An antibody Fv against an HTH cro/C1-type domain-containing protein

The target is an HTH cro/C1-type domain-containing protein from the Rhizobium/Agrobacterium group.

Target sequence: MLTTLEVEVLRNMALVMEQEREKRGMTTRELARLCELSESDYLGILDGSVNLRLSAIDRIGSNLGIPLVQLFGGPSGKLSLS

Starting Fv, numbered sequentially along each chain (H: heavy, L: light; target residues have no prefix): VH: QVQLVQSGAEVKKPGESVKVSCKASGYTFTIDLIHWVRQAPGQGLEWMGWILLNNGGTQYNEKFKGRVTITADKSTSTAYMELSSLRSEDTAVYYCARPSLLTFYWGQGTTVTVSS VL: DIQMTQSPSSLSASVGDRVTITCKASQNIYSYLAWYQQKPGKAPKLLISSASSLKSGVPSRFSGSGSGTDFTLTISSLQPEDFATYFCQQYRTLSFTFGQGTKVEIK

A model of the two together, with the target as the first chain:
Amino acid sequence: MLTTLEVEVLRNMALVMEQEREKRGMTTRELARLCELSESDYLGILDGSVNLRLSAIDRIGSNLGIPLVQLFGGPSGKLSLS
Amino acid sequence: QVQLVQSGAEVKKPGESVKVSCKASGYTFTIDLIHWVRQAPGQGLEWMGWILLNNGGTQYNEKFKGRVTITADKSTSTAYMELSSLRSEDTAVYYCARPSLLTFYWGQGTTVTVSS
Amino acid sequence: DIQMTQSPSSLSASVGDRVTITCKASQNIYSYLAWYQQKPGKAPKLLISSASSLKSGVPSRFSGSGSGTDFTLTISSLQPEDFATYFCQQYRTLSFTFGQGTKVEIK
């Protein structure tokens, strides 16, 4: 069962991944491959139909060169707390 | 394929409450956020709040403090928005929406008219 | 709360005109901005997401640009079906906010 914080964190990750994809001029397929994801999983992250384990989040950060604090906090690097 | 079907139009008097339903179908998502947004005649869109159907967690626009309640029935994949102490300025079309970073799904809208 | 200020509130234009609509955010929203078209009695239609990404089935005369706080929707050659209200939406936060809309009318 997802909490409000978990929803915000997952959304922040998706925002950062999309920002990075556009910055690099990549297709969704190309960025998914870089993150060791299928394209369907990548699109599922954007659509909110795929949840990620912490190990996958760490791998995405490593493969994109993005610190975990930025992935969890979104483009600003800060979480929005209630 | 996600579809959002809302309940029919309502006519209300000031001081009453209205409860609008939004039934989601084609539901296969892990994160199932339903937003409520309204639009008064000739005006822009105004976000009212959201509910996470997964656990019933909500967030509201403080502008509606104490007057809006968003609920859900997980067994029927239906979200509800109840607005109490209605005023004439609450006359609007009320939409539910399921946004994502990939797609946005909007309900057809429910017209609520508040008149004396 | 992130305020979205849209301008102009209305404009008159002829078929074939180039139309520009601007949207300014009160805080940095990066590129997390959407543009919608809405015709009377209908739900909003998403045209552009991520400030510049044209949605499938949307004519190429629509384009979006900008990042940070300043964003622009452009219609390069206005068509009869483009007379509608347009508005922006920030989705940097889940507490969505919208511009007040720009009504594009026949001159």
């Amino acid at each position: 069962m997802l909490t409000t914080l978990e929803v915000e964190v997952l959304r922040n990750m998706a925002l950062v991944m999309e920002q990075e994809r556009e910055k690099r001029g990549m297709t969704t397929r190309e960025l998914a491959r870089l993150c060791e994801l299928s394209e369907s999983d990548y699109l599922g992250i954007l659509d909110g139909s795929v949840n990620l384990r912490l190990s996958a989040i760490d791998r995405i950060g490593s493969n994109l060169g993005i610190p975990l604090v930025q992935l969890f906090g979104g483009p600003s690097g800060k979480l929005s707390l209630s | 394929q996600v579809q959002l079907v809302q309940s029919g139009a309502e006519v209300k008097k000031p001081g009453e409450s209205v409860k609008v339903s939004c039934k989601a179908s084609g539901y296969t998502f892990t994160i199932d956020l339903i937003h409520w947004v309204r639009q008064a005649p000739g005006q822009g869109l105004e976000w009212m709040g959201w509910i996470l159907l997964n656990n019933g967690g909500t967030q509201y626009n403080e502008k509606f403090k104490g007057r809006v309640t968003i609920t859900a029935d997980k067994s029927t994949s239906t979200a509800y928005m109840e607005l109490s102490s209605l005023r004439s300025e609450d006359t609007a079309v009320y939409y539910c929406a399921r946004p994502s970073l990939l797609t946005f799904y909007w309900g057809q809208g429910t017209t609520v008219t508040v008149s004396s | 709360d992130i305020q979205m200020t849209q301008s102009p509130s209305s404009l008159s234009a002829s078929v074939g005109d180039r139309v520009t609509i601007t949207c300014k955010a009160s805080q940095n929203i990066y590129s997390y901005l959407a543009w919608y078209q809405q015709k009377p009695g209908k739900a909003p239609k998403l045209l552009i997401s991520s400030a510049s990404s044209l949605k499938s089935g949307v004519p190429s005369r629509f384009s979006g640009s900008g990042s940070g706080t300043d964003f622009t929707l452009t219609i390069s050659s206005l068509q009869p079906e483009d007379f509608a209200t347009y508005f922006c939406q920030q989705y940097r936060t889940l507490s969505f906010t919208f511009g007040q809309g720009t009504k594009v009318e026949i001159k």

None of these binders has been made or assayed, so every structure and binding effect is a prediction.

1. With H:Phe29Leu, the predicted hold on the target is about the same. The phenylalanine, in CDR-H1, lies against Asp47, Gly48 and Ser49. Leucine makes no consistent contact, and neighboring H:Thr30 loses its backbone hydrogen bond to Gly48. Since these losses cost so little, the ring is probably not an anchor. The starting design remains the template.

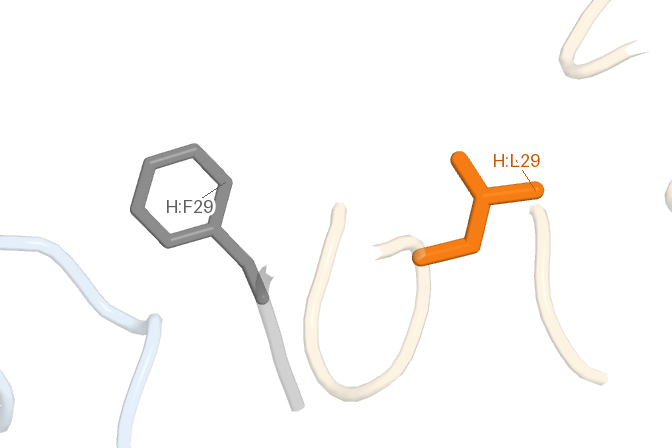
H:Phe29Leu, with the old binder superposed on the new pose, in the close-up colors of gray for old side chains, orange for new and blue for target residues, though none is near enough to draw here. These views use one predicted model apiece and draw its polar contacts as dashes; the discussion ignores those that don't recur across predictions.

2. When H:Phe29Tyr and L:Tyr91Asn are introduced, predicted binding is weakened. The first adds a hydroxyl to the ring beside Asp47 to Ser49. The second shrinks a CDR-L3 residue that hydrogen-bonds to Arg11 through its backbone. Asparagine has the same backbone, but the tyrosine ring may help position it. The variant cannot be placed reliably, neither mutation can be singled out, and both are dropped.

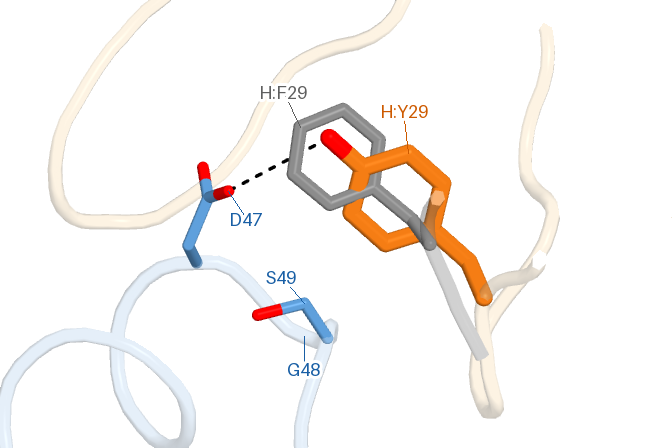
H:Phe29Tyr with target residues Asp47, Gly48 and Ser49.

3. For the H:Leu102Gln variant, the computed affinity declines. This CDR-H3 leucine sits against Leu43, Leu46 and Asp47. With glutamine the pose becomes uncertain, so I can only infer that a polar amide is a poor partner for the two target leucines. The template keeps H:Leu102.

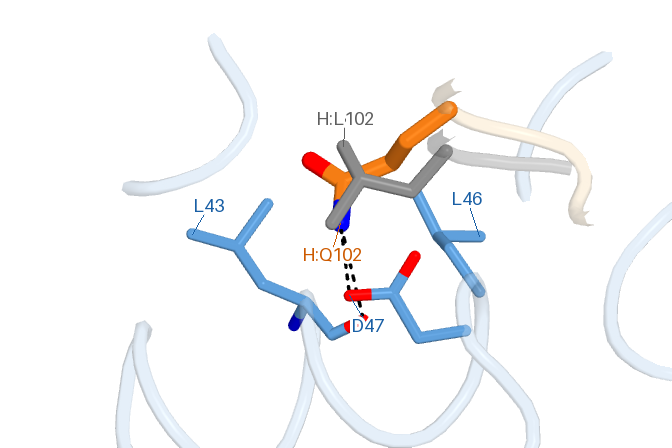
H:Leu102Gln with target residues Leu43, Leu46 and Asp47.

4. The call for L:Thr93Asn is that predicted binding is essentially flat. Threonine and asparagine both just graze Arg11 from CDR-L3, so exchanging one small polar group for another seems to matter little. Elsewhere, H:Phe29 slips off Gly48. The mutation is not kept.

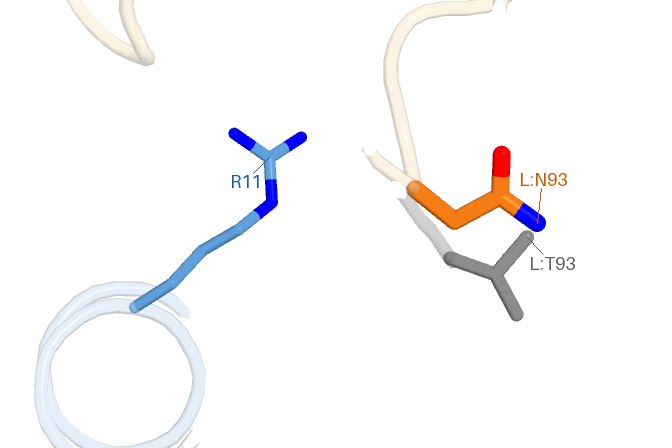
L:Thr93Asn with target residue Arg11.

5. Together, H:Phe29Val, H:Leu52Ile and H:Leu102Pro weaken modelled binding. They remove the ring beside Asp47 to Ser49, reshape the CDR-H2 side chain that meets Leu2 and Val7, and replace the leucine facing Leu43 and Leu46. Proline shortens that side chain and constrains the loop, making it a plausible culprit, but there is no dependable pose and the effects cannot be separated. The template stands.

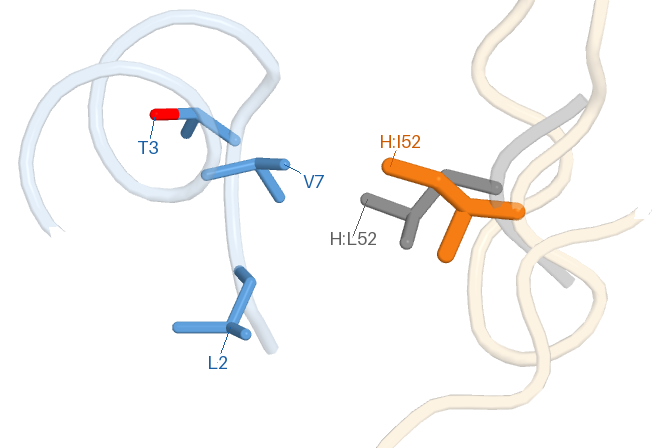
H:Leu52Ile, superposed on the earlier design's pose, with target residues Leu2, Thr3 and Val7.

6. The expected effect of H:Thr30Ile with L:Ser31Gln on affinity is beneficial. Isoleucine gives up threonine's hydrogen bond to the Ser49 backbone, but keeps the backbone bond to Gly48 and extends its contact from Ser49 to Leu2, Val50 and Asn51. In CDR-L1, glutamine reaches Gln19, where serine had no lasting contact. L:Ser50 also gains a hydrogen bond to Glu22, while H:Phe29 leaves Gly48. Nonpolar coverage at one end and polar reach at the other could both contribute. This variant becomes the template.

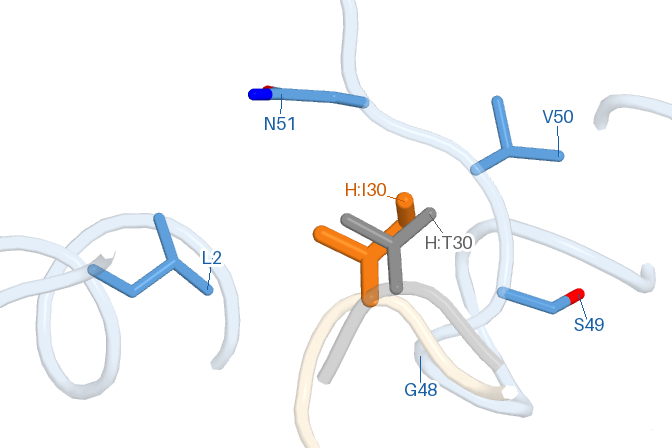
H:Thr30Ile with target residues Leu2, Gly48, Ser49, Val50 and Asn51.

7. With H:Ile31Phe, the modelled grip on the target loosens. Isoleucine contacts Val7, Leu10 and Gly48 and makes a backbone hydrogen bond to Gly48. Phenylalanine keeps those neighbors and adds Leu2, and H:Leu33 now meets Val7, but the hydrogen bond disappears. The ring suits this nonpolar patch chemically, yet in this setting its bulk may displace the loop. The template keeps isoleucine.

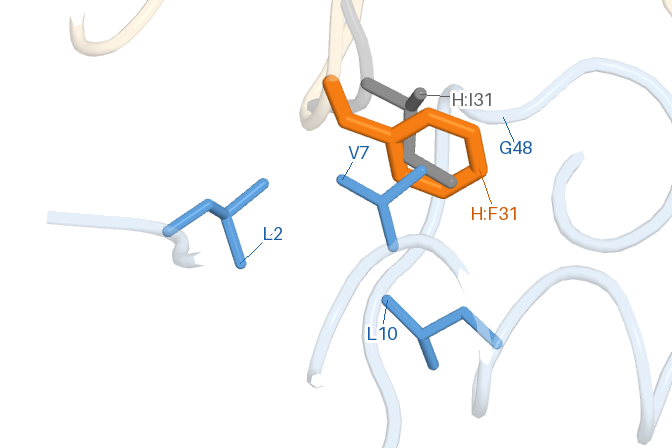
H:Ile31Phe with target residues Leu2, Val7, Leu10 and Gly48.

8. When H:Ile30Leu, H:Leu102Lys and L:Gln31Lys enter the template, predicted binding is greatly weakened. These mutations alter the branching against Leu2 and Val50, put a charge beside Leu43 and Leu46, and replace the amide at Gln19. No trustworthy pose emerges. I suspect the lysine at H:102, since glutamine alone was unfavorable there, but this variant does not isolate it. All are discarded.

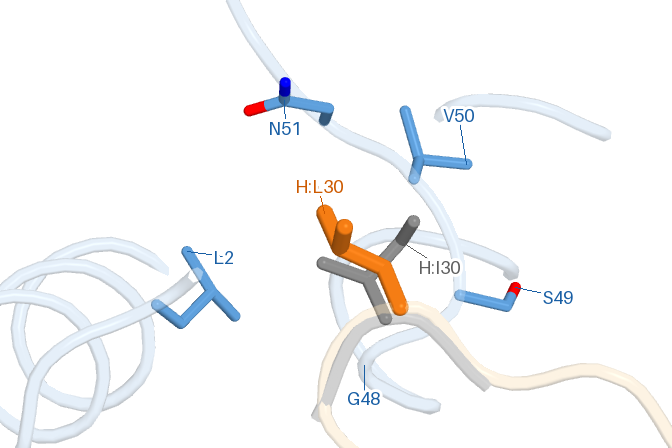
H:Ile30Leu with target residues Leu2, Gly48, Ser49, Val50 and Asn51.

9. For the variant with L:Arg92Tyr and L:Leu94Glu, the computed affinity falls steeply. In the template, the L:Arg92 backbone hydrogen-bonds to Arg11 and L:Leu94 rests against that same arginine. Glutamate might seem its natural partner, but the variant has no well-defined pose to show such a pairing. Losing leucine's nonpolar surface could be costly, as could fitting in the tyrosine. Neither mutation is retained.

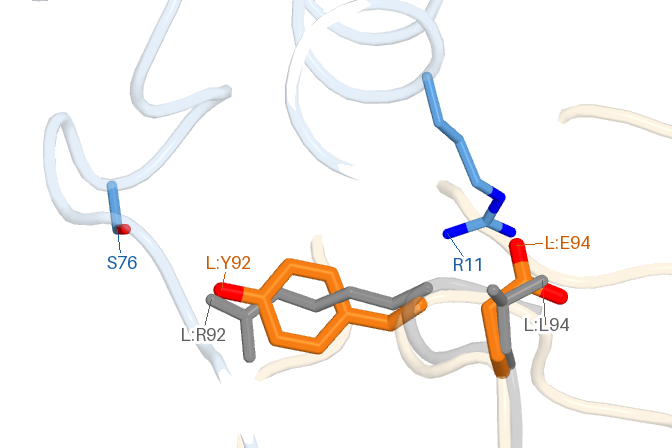
L:Arg92Tyr and L:Leu94Glu, superposed on the earlier design's pose, with target residues Arg11 and Ser76.

10. For H:Tyr27Asp with H:Asn55Gln, the prediction is that binding is sharply down. H:Asn55, in CDR-H2, touches Met1, and glutamine lengthens it by a methylene. H:Tyr27 has no regular target contact, but an aromatic residue here often supports CDR-H1, so aspartate might unsettle that loop. The pose is too uncertain to check this, and the template is unchanged.

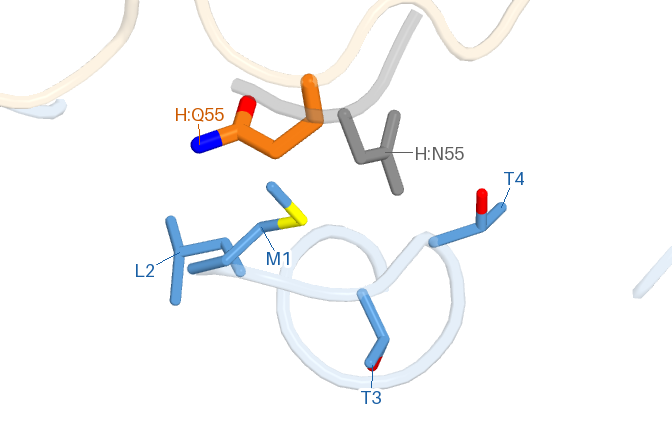
H:Asn55Gln, superposed on the earlier design's pose, with target residues Met1, Leu2, Thr3 and Thr4.

11. H:Leu101Trp combined with L:Tyr91Gly greatly weakens predicted binding. H:Leu101 fits among Ala14, Leu15 and Leu46 and makes a backbone hydrogen bond to Leu46. Tryptophan may be too large for that space, while glycine may loosen the CDR-L3 backbone that binds Arg11. Without a reliable pose, both explanations remain open. The variant is set aside.

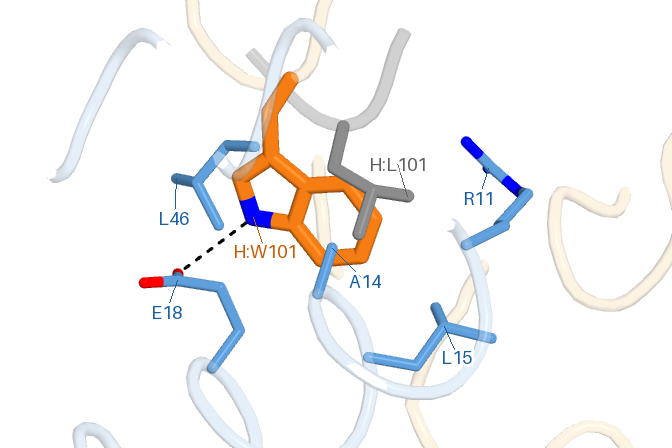
H:Leu101Trp with target residues Arg11, Ala14, Leu15, Glu18 and Leu46.

12. The expected effect of H:Trp50Gln, H:Asn54Leu and H:Leu102His on affinity is strongly detrimental. The tryptophan only brushes Thr4, though it may support the surrounding loops, and the asparagine lies against Leu2. Histidine again puts a polar group where leucine met Leu43 and Leu46. This fits the other results at H:102, but the pose is unresolved and the CDR-H2 mutations could also be responsible. None is carried forward.

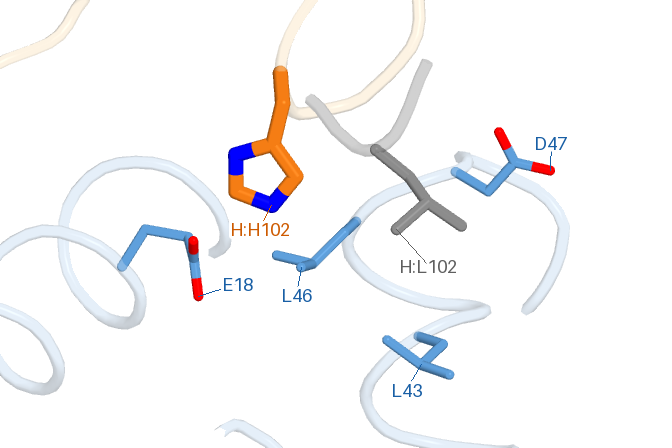
H:Leu102His, superposed on the earlier design's pose, with target residues Glu18, Leu43, Leu46 and Asp47.

13. With H:Phe29Lys, H:Ile31Phe and L:Arg92Leu, the predicted hold tightens. Lysine replaces a ring that touched Ser49 and only skims Asp47 to Ser49, though its charge complements the aspartate. H:Phe31 adds Leu2 to isoleucine's contacts and this time keeps the backbone hydrogen bond to Gly48. L:Leu92 preserves the backbone bond to Arg11, adds contact with Pro75 and removes a positive charge near the target arginine. H:Thr103 gains a hydrogen bond to Asp47, while H:Arg98 loses its bond to that residue's backbone. Since H:Ile31Phe alone was unfavorable, its companions may either accommodate it or outweigh it. All three enter the template.

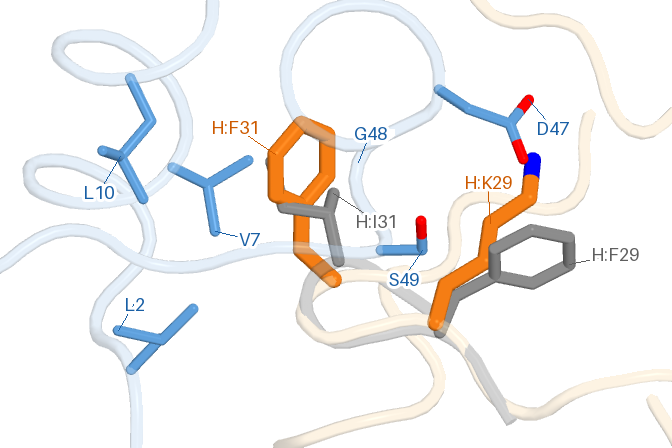
H:Ile31Phe and H:Phe29Lys with target residues Leu2, Val7, Leu10, Asp47, Gly48 and Ser49.

14. When H:Asn55Gln and L:Leu92Ile are introduced, modelled binding is left essentially unchanged. Glutamine keeps the Met1 contact and trades a hydrogen bond to the Leu2 backbone for packing against Leu2. Isoleucine retains the backbone bond to Arg11 but loses Pro75, and L:Tyr32 gains a hydrogen bond to the Gln19 backbone. Glutamine's being tolerated here suggests that H:Tyr27Asp caused the trouble in variant 10, although the backgrounds differ. The template stays as it is.

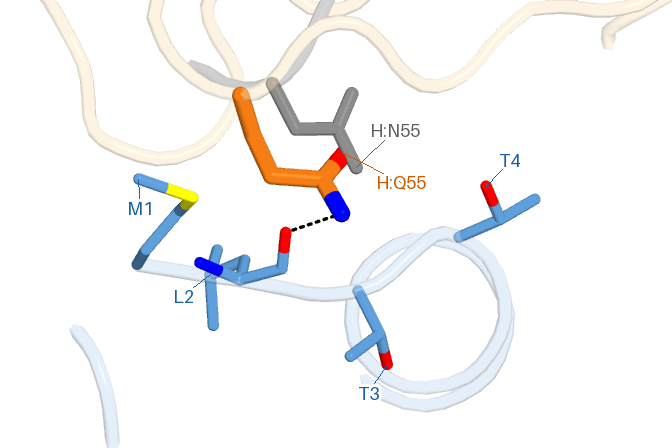
H:Asn55Gln with target residues Met1, Leu2, Thr3 and Thr4.

15. For the L:Tyr32Phe variant, the predicted affinity improves. Removing the hydroxyl from this CDR-L1 residue sacrifices a hydrogen bond to the Leu15 backbone, yet the ring stays against Leu15 and Pro75 and adds Gln19. The hydrogen bond may not have repaid the cost of taking the hydroxyl out of water, or the plain ring may simply seat better. The mutation is kept.

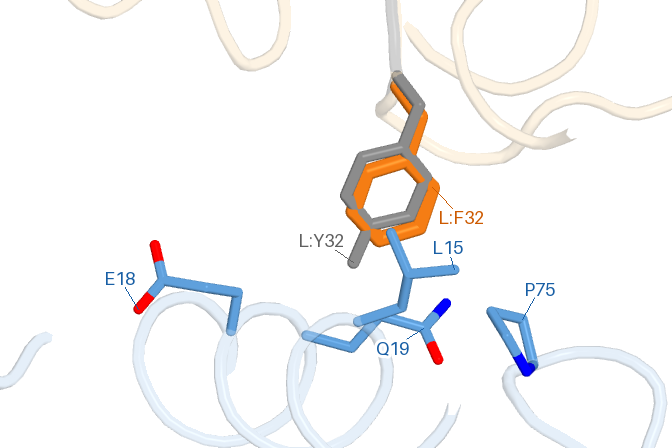
L:Tyr32Phe with target residues Leu15, Glu18, Gln19 and Pro75.

Variant 15 is the best design overall, with a confidently modelled interface and far better predicted binding than the start. It carries H:Phe29Lys, H:Thr30Ile, H:Ile31Phe, L:Ser31Gln, L:Tyr32Phe and L:Arg92Leu.

Final Fv: VH: QVQLVQSGAEVKKPGESVKVSCKASGYTKIFDLIHWVRQAPGQGLEWMGWILLNNGGTQYNEKFKGRVTITADKSTSTAYMELSSLRSEDTAVYYCARPSLLTFYWGQGTTVTVSS VL: DIQMTQSPSSLSASVGDRVTITCKASQNIYQFLAWYQQKPGKAPKLLISSASSLKSGVPSRFSGSGSGTDFTLTISSLQPEDFATYFCQQYLTLSFTFGQGTKVEIK

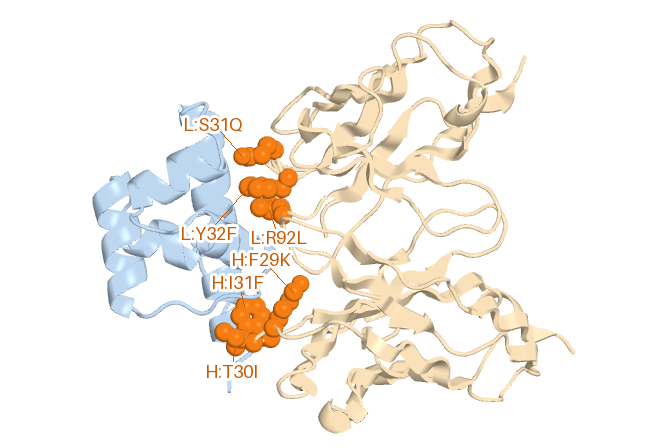
The whole final complex, with the target pale blue, the binder pale orange and side chains that differ from the start as orange spheres.

The predictions favor a nonpolar CDR-H3 tip, with H:Leu101 against Ala14, Leu15 and Leu46, and H:Leu102 against Leu43 and Leu46. Beside it, Asp47 takes polar and positive partners: H:Arg98, H:Ser100, H:Thr103 and, in the final model, a salt bridge from H:Lys29. Hydrophobic side chains at H:30, H:31 and H:52 cover Val50, Leu2, Val7 and Leu10. The CDR-H1 backbone bonds to Gly48 are absent from the final model, so they appear dispensable.

On the light chain, the predictions favor phenylalanine at L:32, against Leu15 and Pro75. The best design also has neutral polar groups at L:31 and L:50 for Gln19 and Glu22, and holds Arg11 with the backbones of L:Tyr91 and L:Leu92 and the side chain of L:Leu94. Conservative changes appear tolerated at H:55 and L:93.

The clearest thing to avoid is a polar replacement for H:Leu102, and every variant that replaces this leucine has weaker predicted binding. Phenylalanine at H:31 is unfavorable when introduced alone. Tryptophan at H:101, acids at H:27 or L:94, and small residues at L:91 also warrant caution, though each was tried only alongside other mutations.